Biochemist: The target is a PH domain-containing protein.

Its sequence is: GNNGPITAPITEPPISASLAGGRVKTWKRRWFILTDNCLYYFEYTTDKEPRGIIPLENLSIREVEDPRKPNCFELYIPNNKGQLIKACKTEADGRVVEGNHMVYRISAPTQEEKDEWIKSIKAAVSVDPFYEMLAARKKRISVKKKQEQA

The starting minibinder is: SMEELERLAKRNKELKKEVRKALMGGSRETFENLIIALTEVRDKLKELVKDDPDGKDERAIRNIEKTIGFIKGILQ

Folding the sequences together gives this model.
Amino acid sequence: GNNGPITAPITEPPISASLAGGRVKTWKRRWFILTDNCLYYFEYTTDKEPRGIIPLENLSIREVEDPRKPNCFELYIPNNKGQLIKACKTEADGRVVEGNHMVYRISAPTQEEKDEWIKSIKAAVSVDPFYEMLAARKKRISVKKKQEQA
Amino acid sequence: SMEELERLAKRNKELKKEVRKALMGGSRETFENLIIALTEVRDKLKELVKDDPDGKDERAIRNIEKTIGFIKGILQ
């Protein structure tokens, strides 16, 4: 083909929602795409590169109430001890930095969209299939060893 | 061996991190090298897994293939 340079990975219409800021709790409108077990967000639908990327592996999702925004949910690390979620984002000066969020709180425009987001993200926050395979193999080895000892 | 599978899983995880970084501004060459590396991981995984009693080996392989396909789509 004669396709040009790398473009943003937008292949479906992005979904608008508001994302709480990291250290300063201000709400920003973002456009989101869920693909490849990651949640990508953009400042504008015409952007060629994402404003940030949130890997969903080993995260959980919960509904929350927010005094300023309706239809809220959060992505968080279960049993967190002050760890930041491993994510990437672009600062205003163009630098790519580590995300500075312990949680990502998102406000969907409607209850219907919130419910769809939760369903889709729950399907995507599962353990990496490679590590699921390893865990299953380790479990079978452990069961066999216990049976041999009995 | 499980040690080889664990090493391969760690390599795959690091490559997925590199893909995410490349999406923030990587070159075509960076993406092309990631395809090559992910393909090597997929091929090695196929060699190591001969028996698939619960379908999880195939799902792991297909996940790697999905990532490769995603990158190829970006490069078009």
């Amino acid at each position: 083909g004669n396709n040009g340079p790398i473009t943003a990975p937008i292949t479906e219409p992005p979904i608008s929602a508001s994302l709480a800021g990291g250290r300063v709790k201000t709400w920003k409108r973002r456009w989101f795409i869920l693909t490849d077990n990651c949640l990508y967000y953009f400042e504008y639908t015409t952007d060629k590169e994402p404003r940030g990327i949130i890997p969903l592996e080993n995260l959980s999702i919960r509904e929350v109430e927010d005094p300023r925004k309706p239809n809220c949910f959060e992505l968080y690390i279960p049993n967190n001890k002050g760890q930041l979620i491993k994510a990437c984002k672009t600062e205003a000066d163009g630098r790519v930095v580590e995300g500075n969020h312990m949680v990502y709180r998102i406000s969907a425009p409607t209850q219907e969209e919130k419910d769809e987001w939760i369903k889709s993200i729950k399907a995507a926050v599962s353990v990496d299939p490679f590590y699921e395979m390893l865990a299953a193999r380790k479990k079978r080895i452990s069961v066999k060893k216990k049976q041999e000892q009995a | 061996s499980m040690e080889e599978l664990e090493r391969l899983a760690k390599r795959n995880k690091e490559l997925k991190k590199e893909v995410r970084k490349a999406l923030m501004g990587g070159s075509r060459e960076t993406f092309e090298n990631l395809i090559i590396a992910l393909t090597e991981v997929r091929d090695k995984l196929k060699e190591l897994v001969k028996d698939d009693p619960d379908g999880k080996d195939e799902r792991a392989i297909r996940n790697i293939e999905k990532t490769i396909g995603f990158i190829k789509g970006i490069l078009q």

All structures and binding outcomes here are predictions, with no measurements behind them.

Assume the binder receives Leu23Val/Lys56Gly/Asp57Ile/Gln76Tyr. Is binding predicted to drop?

Structural biologist: No, it's predicted to stay about level, so the starting design remains the running best. Val23 keeps leucine's contacts with target Tyr40 and Ile53 and adds Pro50. Gly56 gives up most of lysine's packing, Ile57 trades a salt bridge to target Arg137 for packing against it and Met133, and Tyr76 only grazes the target. Gains and losses may cancel.

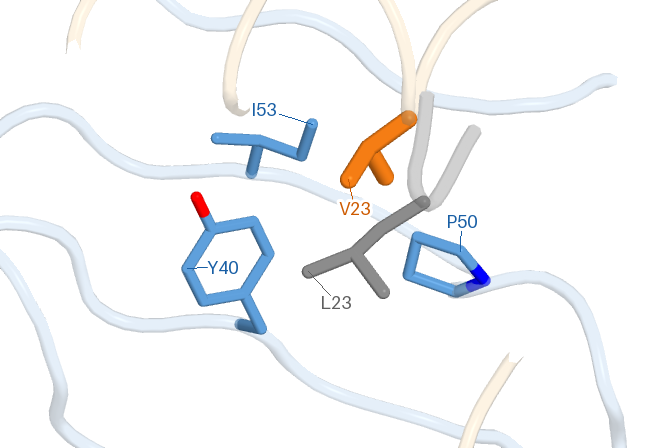
Leu23Val, with the old side chain gray, the new one orange, and target Tyr40, Pro50 and Ile53 blue. Throughout, dashed lines are the polar contacts of just the one model drawn; the text goes by what most predictions agree on, which may be fewer bonds.

Biochemist: Does Arg28Lys compromise recognition of the target?

Structural biologist: No, predicted recognition is essentially unaffected, and the substitution isn't kept. This helix 2 arginine only brushes target Gly4 and Ile6. Lysine preserves the charge and makes no lasting contact, so little seems to be at stake.

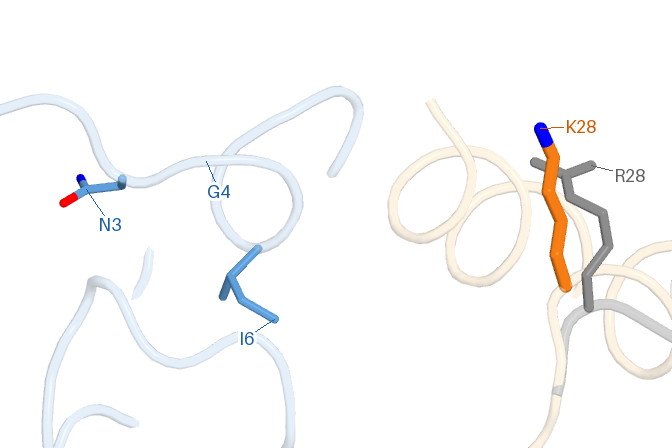
Arg28Lys near target Asn3, Gly4 and Ile6.

Biochemist: What does Leu5Pro/Gly26Asn/Ala60Phe/Leu75Met do to binding?

Structural biologist: It greatly weakens predicted binding, leaving no reliable bound arrangement. Binder Leu5 rests against target Leu134, while the other three positions make only light contact. Proline could disrupt helix 1, and phenylalanine could crowd target Pro129, Phe130 and Met133, but neither effect is isolated.

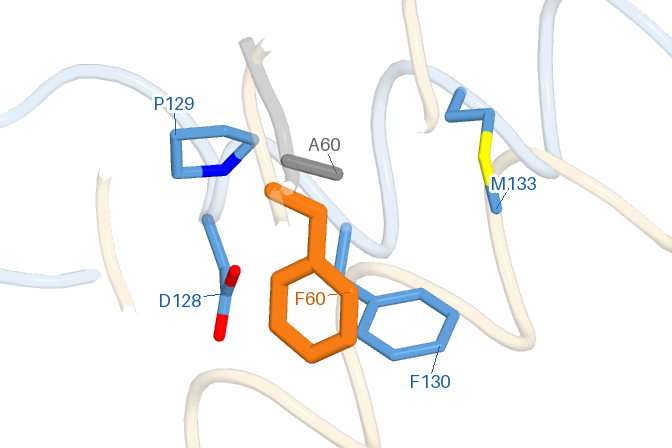
Ala60Phe, overlaid on the earlier pose, beside target Pro129, Phe130 and Met133.

Biochemist: Suppose Lys17Gln/Arg20Tyr/Met24Leu/Ala60Val goes in. Is binding expected to fall?

Structural biologist: No, it's expected to rise, and this variant becomes the running best. On helix 1, Gln17 begins to brush target Lys86, Ala87 and Cys88, Tyr20 takes over arginine's packing against Cys38 and Pro55, and Leu24 adds Pro50 to methionine's patch around Ile53 and Val96. On helix 3, Val60 settles against target Pro129, Phe130 and Met133, which alanine hardly reaches. Fuller hydrophobic packing may outweigh losses such as binder Thr67's hydrogen bond to target Asp36, though no single substitution can take the credit.

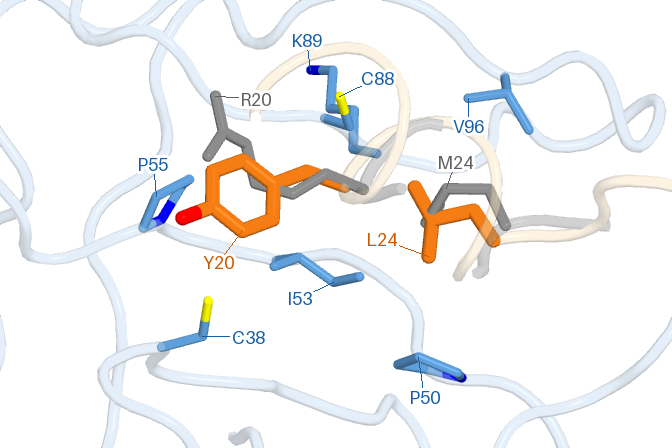
Met24Leu and Arg20Tyr with target Cys38, Pro50, Ile53, Pro55 and Val96.

Biochemist: Does Asn63Gln on that design compromise recognition?

Structural biologist: Yes, predicted recognition suffers, so Asn63 stays. Either amide lies against target Pro129, but binder Phe70 and Ile74 lose their contacts with target Asp36 and Ala8. The longer side chain may slightly alter how helix 3 sits in this design.

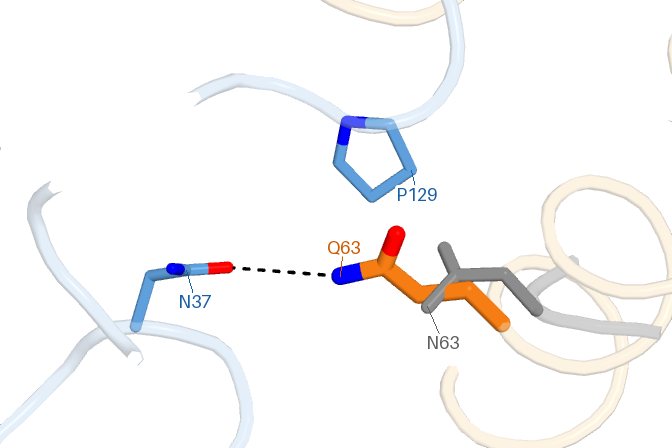
Asn63Gln beside target Asn37 and Pro129.

Biochemist: How does Leu5Val/Arg59His/Val60Asp/Ile74Ser affect binding?

Structural biologist: Predicted binding is much weaker, with no dependable model of the complex. In the running best, Arg59 forms a salt bridge with target Glu132, while Leu5, Val60 and Ile74 supply packing. Histidine probably forfeits that bridge, and aspartate would press a charge against nonpolar target Pro129, Phe130 and Met133. Any of the four could contribute.

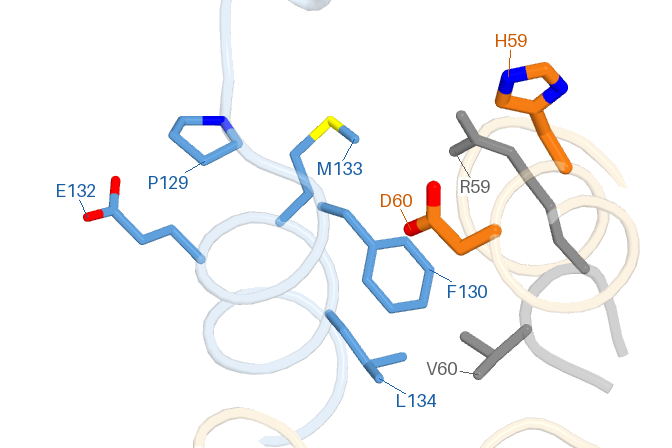
Val60Asp and Arg59His with target Pro129, Phe130, Glu132 and Met133.

Biochemist: If Glu3Ala is introduced, is binding predicted to drop?

Structural biologist: No, it's predicted to hold roughly level, and Glu3 stays. Neither side chain at this early helix 1 position engages the target steadily, and the extra packing elsewhere brings no clear benefit.

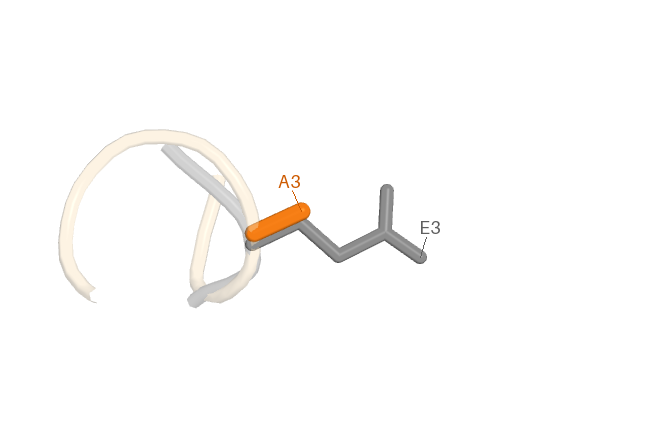
Glu3Ala, with the old binder overlaid on the new pose and no target residue near enough to draw.

Biochemist: Does Lys13Gln impair recognition?

Structural biologist: No, predicted recognition improves greatly, making this the running best. The helix 1 lysine skims target Asp128 and Tyr131, whereas glutamine skims Lys86 and Tyr131. Nearby, binder Lys16 gains a salt bridge to target Asp128. Removing a positive charge may ease repulsion from target Lys86 and favor that bridge, although such light contacts don't fully explain so large a gain.

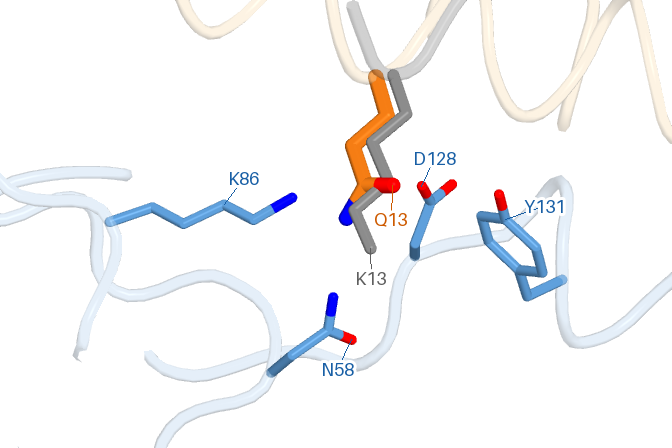
Lys13Gln among target Asn58, Lys86, Asp128 and Tyr131.

Biochemist: What does Gln13Lys/Gln17Lys/Tyr20Lys/Pro53Ile do to binding?

Structural biologist: It sharply weakens computed binding. Lys17 loses glutamine's light contacts, Lys20 keeps target Cys38 but lets go of Pro55, and Ile53 in the binder's loop loses proline's packing against target Arg140. The binder shifts, and its Lys16 loses salt bridges to target Glu57 and Asp128. Extra positive charge along helix 1 is a plausible cause.

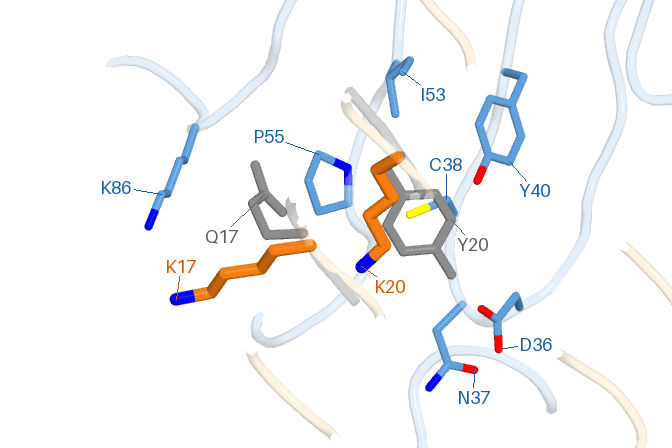
Tyr20Lys and Gln17Lys with target Cys38, Pro55 and Lys86.

Biochemist: Assume Lys10Gln is introduced. Does predicted binding fall?

Structural biologist: No, it's predicted to stay about the same, and the running best stands. Both residues only graze target Tyr131, so removing a charge from helix 1 apparently helps only in certain places.

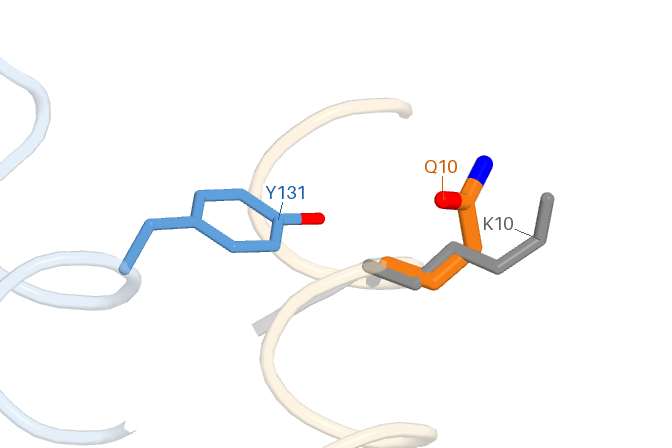
Lys10Gln beside target Tyr131.

Biochemist: Does Tyr20Trp compromise recognition?

Structural biologist: Yes, predicted recognition is badly compromised. Tryptophan still lies against target Cys38 and Pro55, while binder Ile74 loses its packing against target Ile6. The larger ring may fit less comfortably, but the contacts don't explain a loss this big.

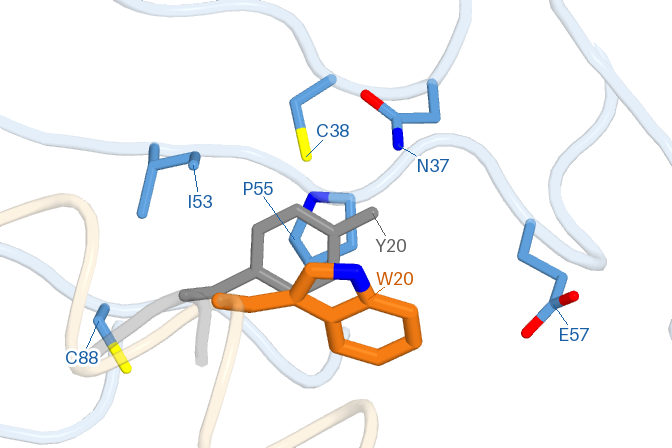
Tyr20Trp with target Cys38, Ile53 and Pro55.

Biochemist: What happens to binding with Ala9Lys?

Structural biologist: It's predicted to weaken greatly. Binder Ala9 nestles against target Phe130 and Tyr131, whereas lysine finds no stable contact. Further along helix 1, Lys16 loses its bridge to target Asp128, and Tyr20 its packing against Cys38. I infer that this close approach to aromatic rings suits a methyl group and can't accommodate a long, charged chain.

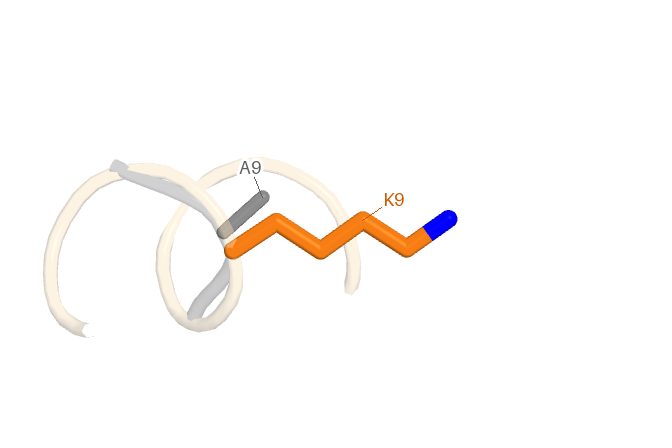
Ala9Lys, with the old binder overlaid on the new pose and no target residue close enough to show.

Biochemist: Take Tyr20Ile/Gly26Leu/Phe31Asp/Pro53Asp. Is binding predicted to drop?

Structural biologist: Yes, it's predicted to drop steeply, and the binder can't be placed with confidence. In the running best, Gly26 makes a backbone hydrogen bond with target Ile6, and Phe31 covers that same residue. Leucine may strain the loop, and aspartate is a poor partner for isoleucine. The binder also loses the Tyr20 and Pro53 rings, so the causes can't be separated.

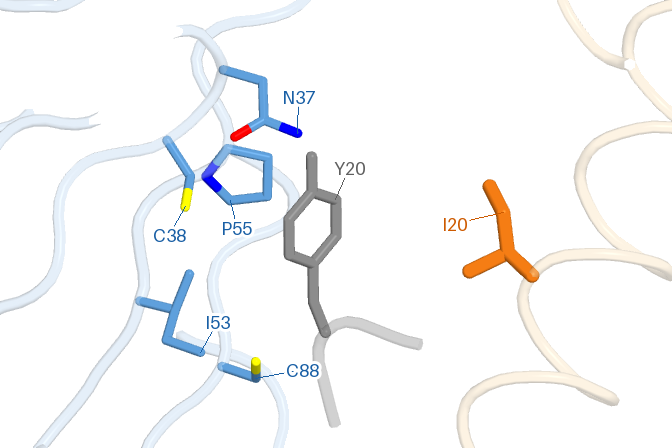
Tyr20Ile, overlaid on the earlier pose, near target Cys38, Ile53 and Pro55.

Biochemist: Does Gln13Lys/Gln17Lys/Tyr20Lys/Asn63Ser hurt recognition?

Structural biologist: Yes, modelled recognition is far poorer. Ser63 swaps packing against target Pro129 for a hydrogen bond to Asp36, but Lys17 disengages and Lys20 scarcely reaches target Cys38 and Pro55. The binder moves, and its Lys21 leaves target Cys88 and Val96. Both variants that introduce these three lysines fare badly, which casts suspicion on them as a group.

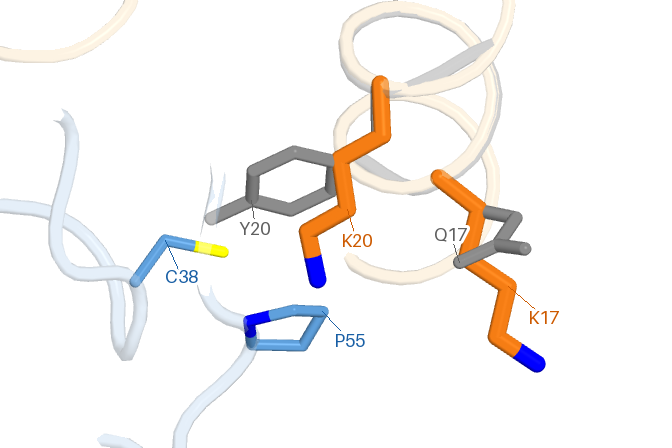
Tyr20Lys and Gln17Lys near target Cys38 and Pro55, with the old binder overlaid on the new pose.

Biochemist: What does Leu24Lys do to binding?

Structural biologist: It severely weakens predicted binding. Leucine sits among target Pro50, Gly52, Ile53, Cys88, Lys89 and Val96. Lysine abandons that patch and merely brushes target Lys86 as the binder shifts. Burying a charge in such a largely nonpolar site is probably too costly.

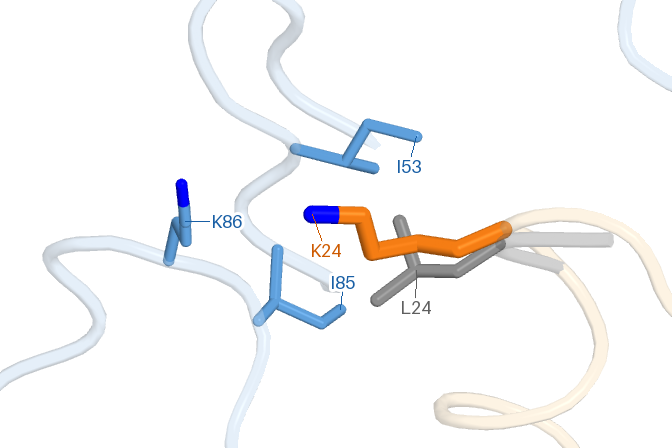
Leu24Lys near target Ile53, Ile85 and Lys86, with the old binder overlaid on the new pose.

Biochemist: Suppose Gln13Tyr/Leu23Trp/Leu24Trp/Asp54Trp is introduced. Is binding expected to decline?

Structural biologist: Yes, it's expected to decline a great deal. Trp24 keeps leucine's partners and adds target Thr90, Trp23 exchanges target Tyr40 for Pro50, and Tyr13 meets target Glu57. However, Trp54 gives up aspartate's salt bridge to target Arg140, and binder Lys21 loses its packing. The bulky rings may spoil the overall fit even while making contacts of their own.

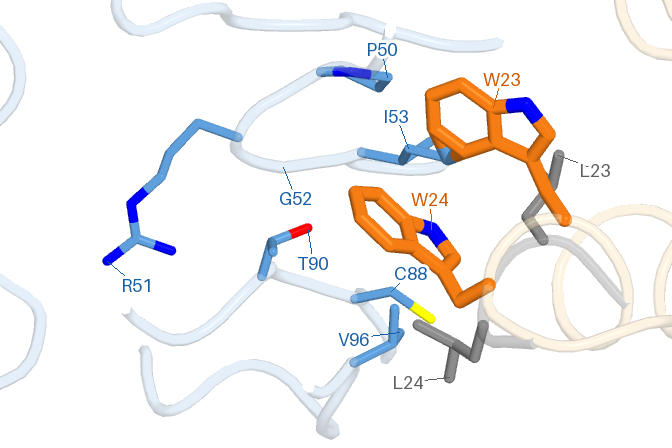
Leu24Trp and Leu23Trp with target Pro50, Ile53, Thr90 and Val96, the old binder overlaid on the new pose.

Biochemist: Does Leu8Lys/Ala9Gly/Leu23Ile/Val60Ala compromise recognition?

Structural biologist: Yes, predicted recognition deteriorates drastically, and no trustworthy pose emerges. In the running best, Leu8, Ala9 and Val60 all touch target Phe130, so charging one and shrinking the others probably strips that ring of its cover. Glycine may also loosen helix 1. The effect of Leu23Ile, beside target Tyr40 and Ile53, can't be separated out.

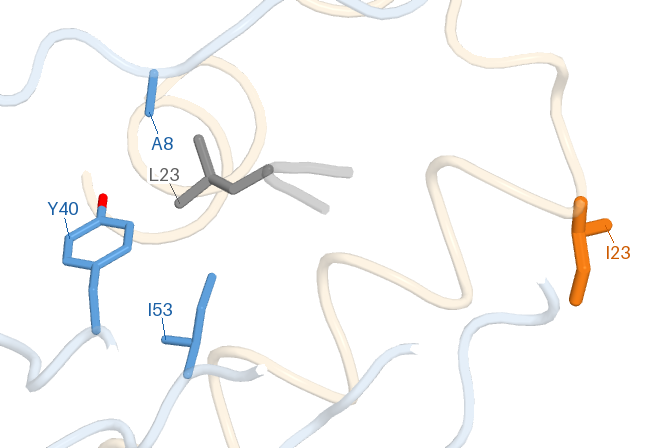
Leu23Ile, overlaid on the earlier pose, beside target Ala8, Tyr40 and Ile53.

Biochemist: What does Asn63Gln do to binding in the current running best?

Structural biologist: It strengthens predicted binding, and the substitution is kept. Glutamine retains asparagine's contact with target Pro129 and adds a hydrogen bond to Glu57, while binder Gln17 gains one to the backbone of target Lys86. The same substitution is unfavorable when the binder has Lys13, the only difference between the two backgrounds. Its extra reach therefore seems useful once Gln13 is present.

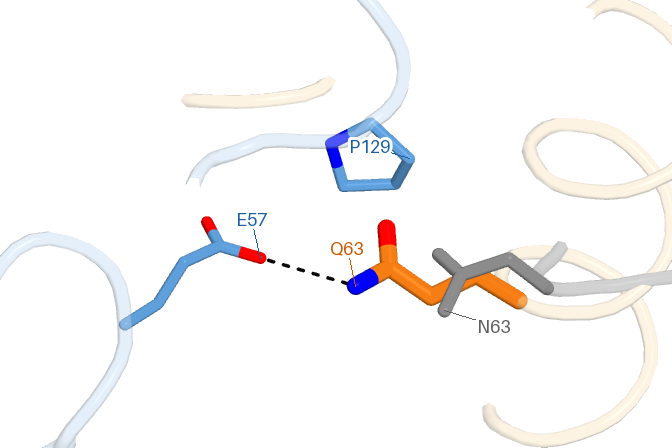
Asn63Gln with target Glu57 and Pro129.

Biochemist: Which design is best overall?

Structural biologist: The one carrying Lys13Gln/Lys17Gln/Arg20Tyr/Met24Leu/Ala60Val/Asn63Gln, which is predicted to bind far better than the start, with a confidently modelled interface.

Its sequence is: SMEELERLAKRNQELKQEVYKALLGGSRETFENLIIALTEVRDKLKELVKDDPDGKDERVIRQIEKTIGFIKGILQ

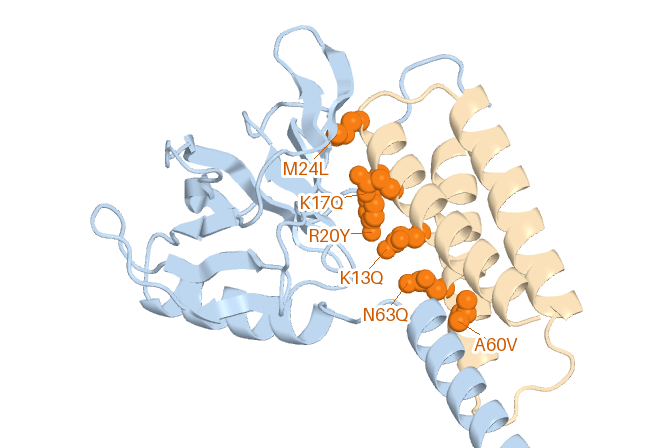
The final complex, with the target pale blue, the binder pale orange and side chains that differ from the start as orange spheres.

Biochemist: So what does this target want from a binder?

Structural biologist: The predictions favor snug, uncharged packing at two patches. Around target Pro129, Phe130, Tyr131 and Met133, they favor a small binder Ala9 with aliphatic Leu8 and Val60. At the patch spanning target Cys38, Ile53, Pro55 and Val96, they favor tyrosine at binder position 20 and leucine at 24. Single substitutions support the choices at 9, 20 and 24, while those at 8 and 60 rest on combined changes.

Around these patches, the predictions favor neutral glutamine at binder position 13, glutamine at 63 alongside it, and possibly glutamine at 17. The best model also has salt bridges from binder Lys16 to target Glu57 and Asp128, and from binder Asp54, Asp57 and Arg59 to target Arg140, Arg137 and Glu132, respectively. The predictions disfavor lysine at binder positions 9, 13 and 24 and tryptophan at 20. Less certainly, they also argue against helix-breaking residues in helix 1 and against adding bulk or charge where the packing is already close.